Nanobody substitutions against a bacterial RelE/ParE family toxin

The starting design is a nanobody (VHH) that the modelling cannot place reliably on its target, a bacterial RelE/ParE family toxin from a type II toxin-antitoxin system. All structures and changes in binding described here are computed, not measured.

Target sequence: MSGEQARYFPAAGLELEEAFEWYLERSLKAAEEFLLEIDRALAVIAAAPRIWPQFEAGTRRFVLRQFPYSIIFREADSAIEVVAVAHHKRRPRYWYHRLKS

Starting nanobody: QVQLQESGGGLVQAGGSLRLSCAASGFTSSLAFIGWYRQAPGKEREFVAAIVLDFITVYADSVKGRFTISRDNAKNTVYLQMNSLKPEDTAVYYCAADYRFSLRNPDYWGQGTQVTVSS

Computed backbone of the complex, before any changes:
């Protein structure tokens, strides 16, 4: 449904998977809430992608409310590309190399 | 209406393998997840594995490294390959799916298939 207009960079998909597994190992409730917040965020992004502040290297950032993650995304060919699902404690710009093209 | 049909259950000795299948039909939009739950006699139903957003595979700790979930896109069928089976894996295995992320209480369930692992 909401993921139909979003495509994940391979590394971003792995980050989402790793984050979800981390919460699942601790609480099914937390894992569920994490996925719901990701889904809600992508729907908000897809509805108006350009209202979100420009971030770095042609991307924009959506900060999750209840989890220490941000969605780093860009608009490409009228679709949303998720460049990273970035934990707030990761080094700044660690995902830059994903944008070499 | 979403319909889920499991198959592949049976009796197997400890250390053995089984592959479960779940044929899915009747969905009108993309499912948020489809996966497997199990319930042993006298125990609460527990999550086993799922495919989320069509590409993320997730596993409960108790089965990680032993079970693999996969999907055949052409057949709308989800598989659970169960290796290194243990007696504690004995349960009725259910396929479940949801249009949302209600992992604790999915809306759609199959009828279940029995897996019995003898020592």

Residues are numbered sequentially along each chain, not by an antibody scheme. Every substitution is in the nanobody, and each mutant is made from and compared with the parent, the best design so far.

What does V58E in CDR2 do? Predicted binding stays about the same, so valine remains. The glutamate lies against target F20, E21 and L24, but brings its negative charge near target E17 and E21. Repulsion may offset whatever the packing offers.

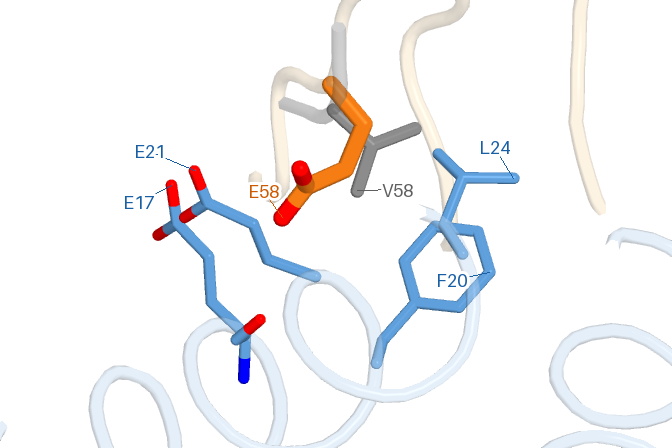
V58E beside target E17, F20, E21 and L24, with the old side chain gray, the new one orange and target residues blue. These views use one predicted model apiece and draw its polar contacts as dashes; a bond that most other predictions lack is treated as absent in the text.

How does F55W in CDR2 fare? It is a predicted loss and is dropped. Tryptophan enlarges the aromatic side chain, but neither design has a reliable placement from which to read a cause.

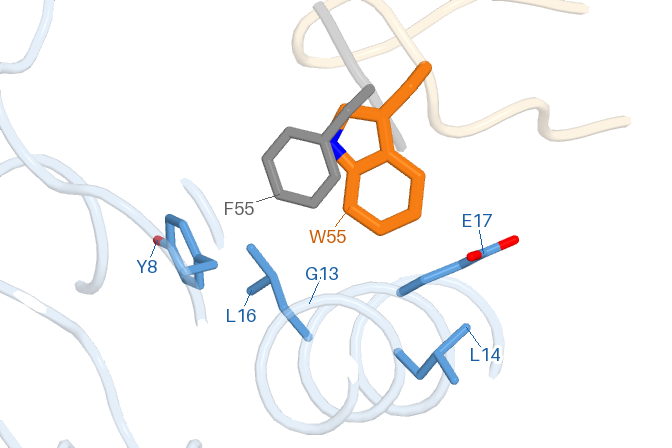
F55W with target Y8, G13, L14, L16 and E17.

What follows from V58T? Expected binding hardly changes, and the parent stays. Threonine keeps valine's branched shape while introducing a hydroxyl, and the nanobody's position remains uncertain.

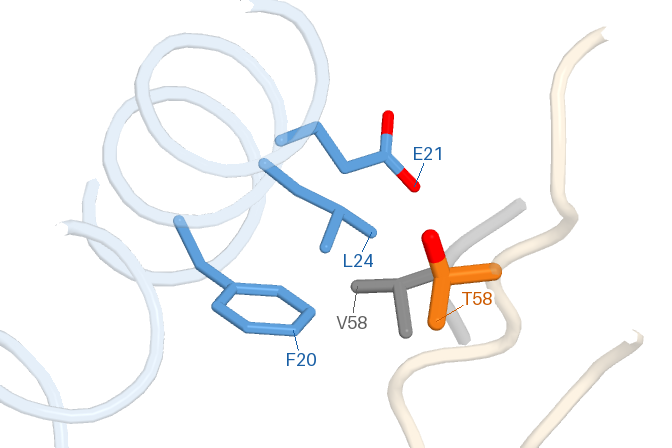
V58T with target F20, E21 and L24.

What happens with F101K and S102K together in CDR3? The mutant is expected to be a weaker binder and is set aside. Two flexible, positive side chains replace an aromatic ring and a small polar group, with no dependable contacts to show which change matters.

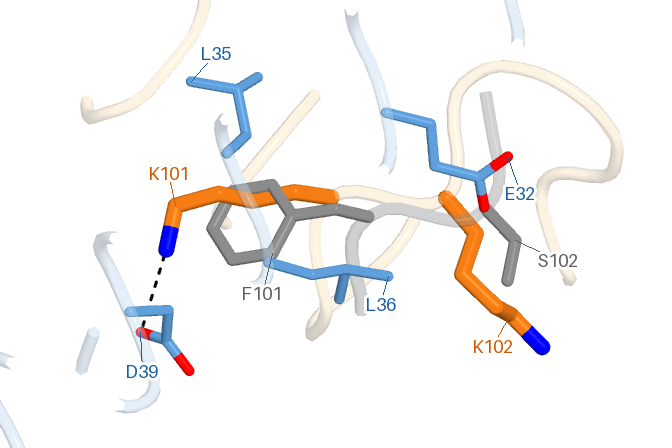
F101K and S102K with target E32, L35, L36 and D39.

And S102P on its own? This is a predicted loss, so serine stays. Proline restricts a loop's backbone, though the structures are too uncertain to establish that as the reason.

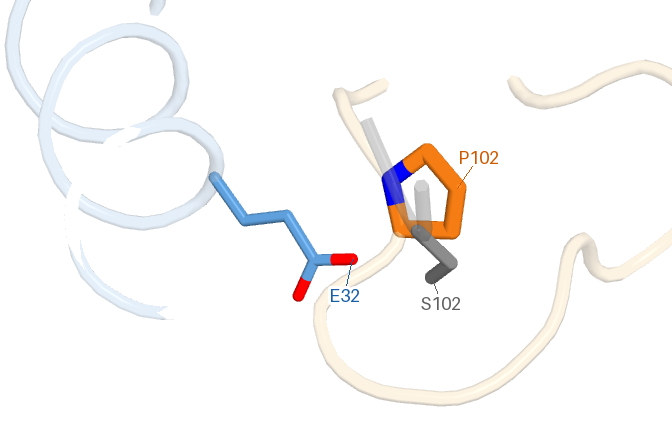
S102P with target E32.

How does F55Y combine with R104K in CDR3? The pair gives a predicted loss and is not kept. One substitution adds a hydroxyl to a ring, and the other carries the same positive charge on a smaller group. Neither design docks clearly enough to explain the result.

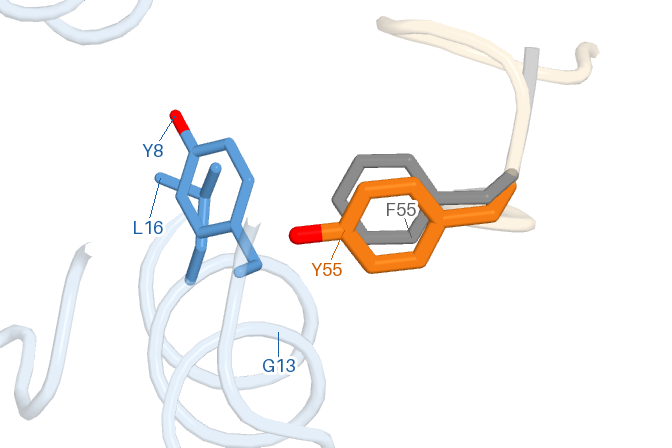
F55Y with target Y8, G13 and L16.

What does F55Y do alone? This mutant is also expected to be a weaker binder and is dropped, so the hydroxyl is unfavorable even without R104K. Contacts remain uncertain, but phenylalanine fares better here than either tyrosine or tryptophan.

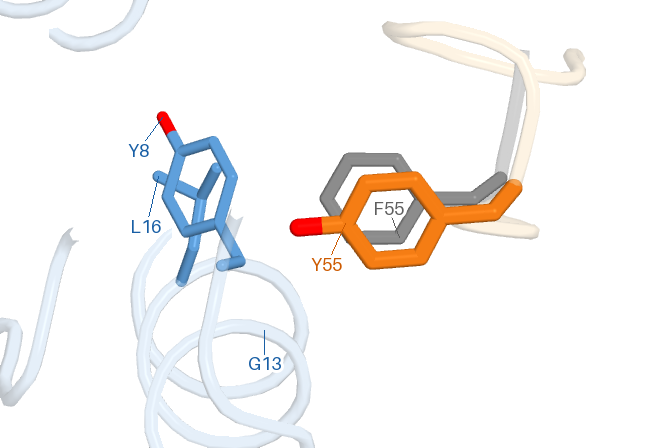
The single substitution F55Y with target Y8, G13 and L16.

What comes of F101R with S102N? The result is a predicted loss, leaving the parent unchanged. As with the lysine pair, a positive charge replaces a hydrophobic group at nanobody position 101. That could be the cost, but its neighbor changes too, and no trustworthy placement supports the idea.

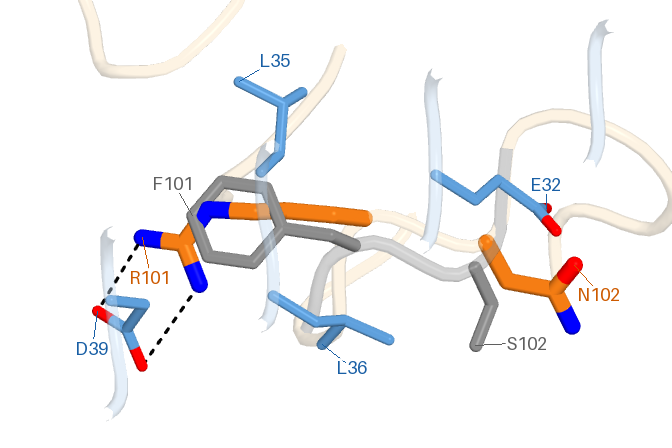
F101R and S102N with target E32, L35, L36 and D39.

What about T57S in CDR2 with R100S in CDR3? Predicted binding is roughly level, and neither is adopted. The mutant's S57 only brushes target E17 and E21, while its S100 finds no lasting partner. Such marginal roles may explain the small effect.

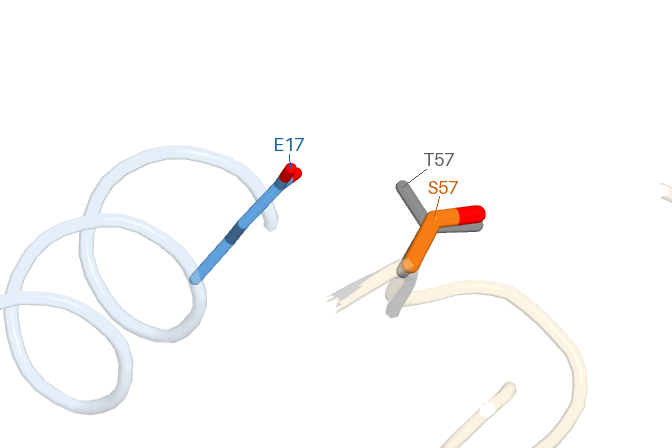
T57S with target E17.

How does V52I in CDR2 compare? It is a predicted gain, and this mutant becomes the parent. Where the starting design has no settled placement, the isoleucine now rests against target F20 and L35. Its extra carbon plausibly helps it reach this hydrophobic patch on the target's helices.

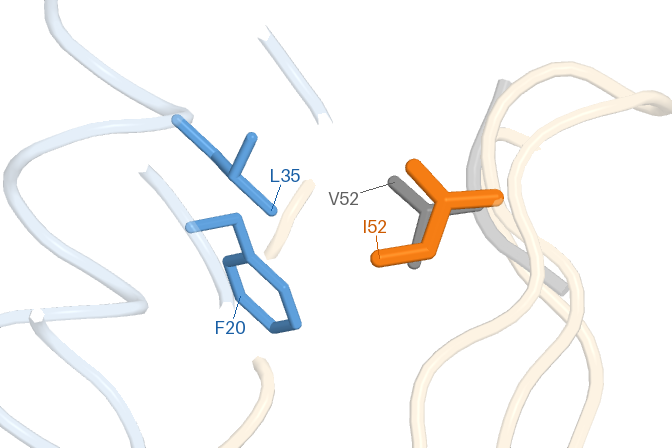
V52I with target F20 and L35.

What is the effect of Y59F in CDR2? The mutant is expected to be a weaker binder, so tyrosine stays. The parent's Y59 merely grazes target L24, yet without its hydroxyl the nanobody's placement becomes uncertain. That faint contact does not explain the loss.

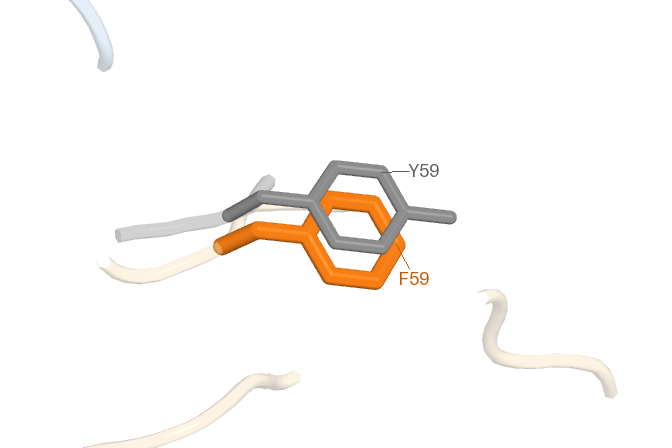
Y59F, with no target residue close enough to be drawn.

How do S102I and L103K in CDR3 fare together? They bring a large predicted loss and are discarded. The parent's S102 scarcely meets target E32, whereas its L103 packs against target F20, L28 and E32 and has a backbone hydrogen bond with that glutamate. The mutant has no reliable placement. Putting a charge among hydrophobic residues is a likely cause, although S102I may contribute.

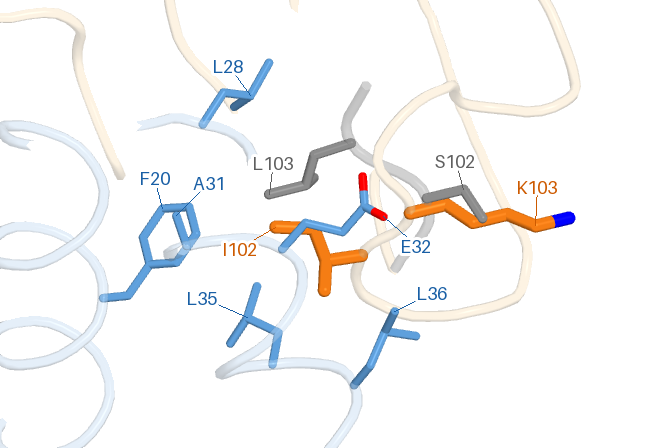
S102I and L103K laid onto the earlier design's pose, with target F20, L28, A31, E32, L35 and L36.

What does T57H do? It yields a predicted gain and joins V52I in the parent. Histidine, like the threonine before it, makes only glancing contact with target E17 and E21, so the contacts leave the improvement unexplained.

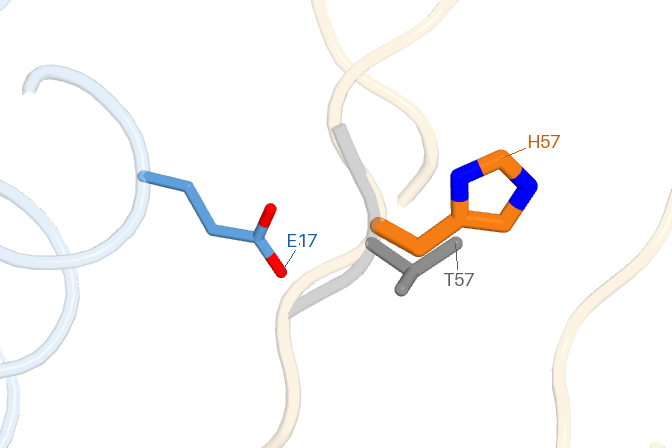
T57H with target E17.

What happens with L103F? This mutant is expected to be a far weaker binder, and leucine stays. The parent's packing against target F20, L28 and E32, and its backbone hydrogen bond with E32, give way to an uncertain placement. Phenylalanine is also hydrophobic, which suggests that this site depends on leucine's size and branched shape as well.

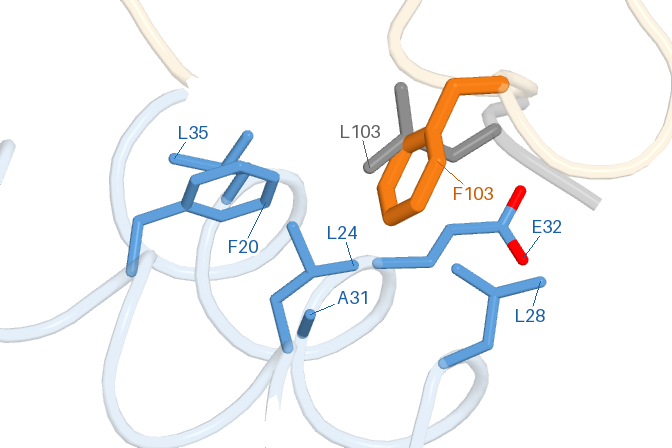
L103F with target F20, L24, L28, A31, E32 and L35.

What follows from R100P with F101M? A large predicted loss rules the pair out. The parent's R100 only skims target D39, while its F101 lies against target L35, L36 and D39. The mutant no longer docks reliably. Proline may distort the loop, or methionine may fit the patch poorly, and the two effects cannot be separated.

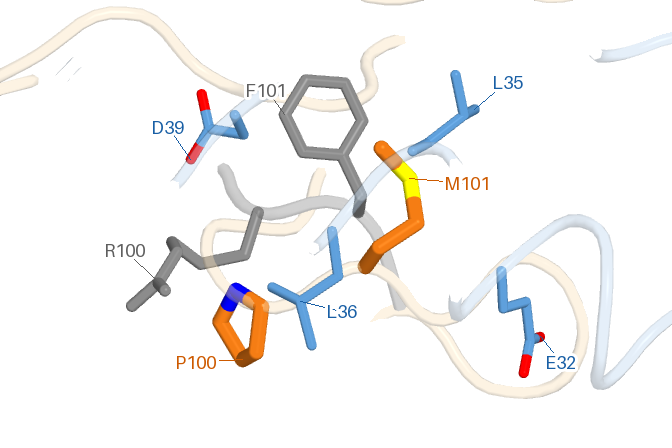
R100P and F101M with target E32, L35, L36 and D39.

How does L53Q in CDR2 combine with F101L? The pair gives a large predicted gain, and both enter the parent. Nanobody L53 has only faint contact with target E4, Y8 and L16, whereas glutamine forms a hydrogen bond with target D39. Leucine at nanobody position 101 covers target L35, L36 and D39, as phenylalanine does.

Elsewhere, nanobody H57 and Y59 gain backbone hydrogen bonds with target E17 and E21 respectively, and nanobody V58 gains packing against target E17. Nanobody K64 loses a salt bridge with target E25, and nanobody L103 stops packing against target E32. An amide suited to the aspartate and a smaller hydrophobic side chain may together let CDR2 seat better, but neither substitution can take the credit alone.

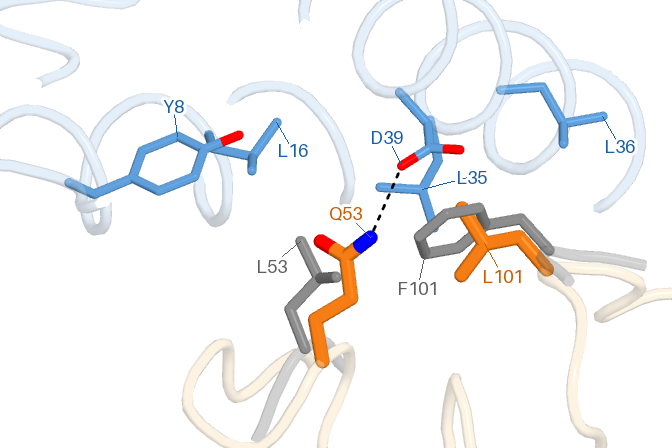
L53Q and F101L with target Y8, L16, L35, L36 and D39.

What does Y59E do? The mutant is expected to be a much weaker binder and is dropped. Tyrosine's backbone hydrogen bond with target E21 disappears, and glutamate makes no stable contact. Nanobody H57 loses its hydrogen bond with target E17, V58 its packing there, and K64 its packing against target E21. New packing of nanobody F55 against target G13, and of nanobody L103 against target E32, does not compensate. The acidic surface may repel glutamate, but since uncharged phenylalanine also loses, something particular to tyrosine probably matters.

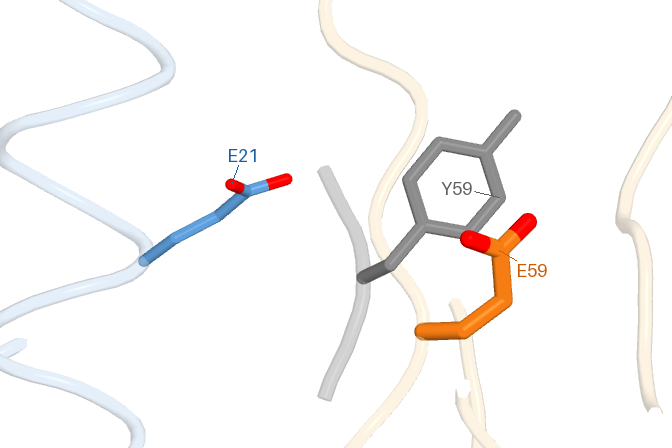
Y59E with target E21.

What comes of L103S with R104Y? The outcome is a large predicted loss, and the parent stands. Serine gives up leucine's packing against target F20 and L28 and its backbone hydrogen bond, only brushing target E32. Arginine lies along target L28, K29 and E32, holding E32 by a salt bridge and a backbone hydrogen bond, while tyrosine keeps only the packing against E32.

The whole nanobody also shifts. Its F47 and I52 come off target L28 and F20 respectively, and its Q53 trades the hydrogen bond with target D39 for packing against target Y8. Its F55 and I56 move against target G13. Removing a hydrophobic anchor and a charge pair at once probably unseats the interface, though each one's share is unknown.

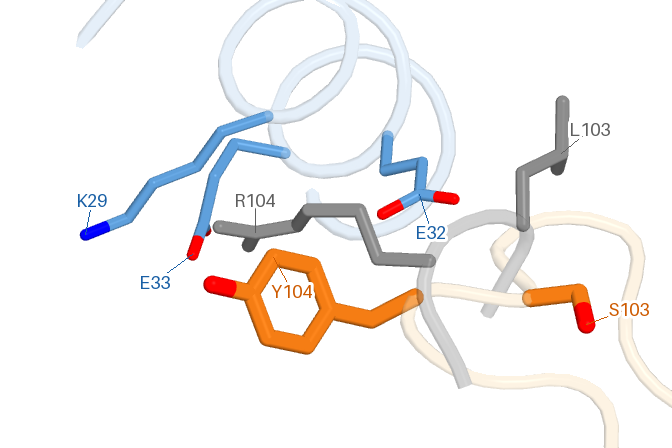
L103S and R104Y with target K29, E32 and E33, the old binder laid onto the new pose.

The best design overall carries V52I, L53Q, T57H and F101L. It is expected to be a far stronger binder than the starting nanobody, and its interface is modelled with confidence.

Final nanobody: QVQLQESGGGLVQAGGSLRLSCAASGFTSSLAFIGWYRQAPGKEREFVAAIIQDFIHVYADSVKGRFTISRDNAKNTVYLQMNSLKPEDTAVYYCAADYRLSLRNPDYWGQGTQVTVSS

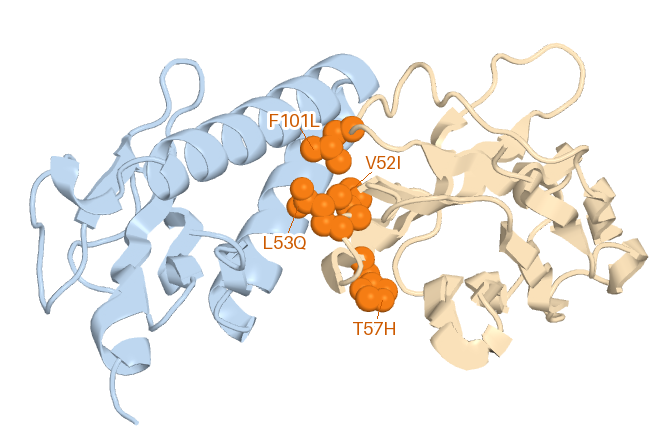
The whole final complex, with the target pale blue, the binder pale orange and side chains that differ from the start as orange spheres.

The predictions favor a binder that covers the hydrophobic face of the target's helices and offers polar partners to the surrounding acids. Nanobody I52, L101 and L103 supply branched aliphatic side chains which, with framework F47, cover target F20, L24, L28, L35 and L36. Nanobody F55 sets a plain aromatic ring against target Y8, while nanobody I56 and V58 extend the packing across target L16, E17, F20 and E21.

For the acids, the favored design offers an amide at position 53 to target D39, and positive side chains at 104 and 64 to target E32 and E21. Its H57 and Y59 make backbone hydrogen bonds with target E17 and E21, although these do not explain the preference for histidine and tyrosine.

The predictions argue against phenylalanine at nanobody position 103, tyrosine or tryptophan at 55, and phenylalanine or glutamate at 59. Less certainly, because the evidence comes from paired substitutions, they also disfavor positive charge at 101, lysine or serine at 103, and replacing R104. Proline in CDR3 accompanies a predicted loss at both positions tried.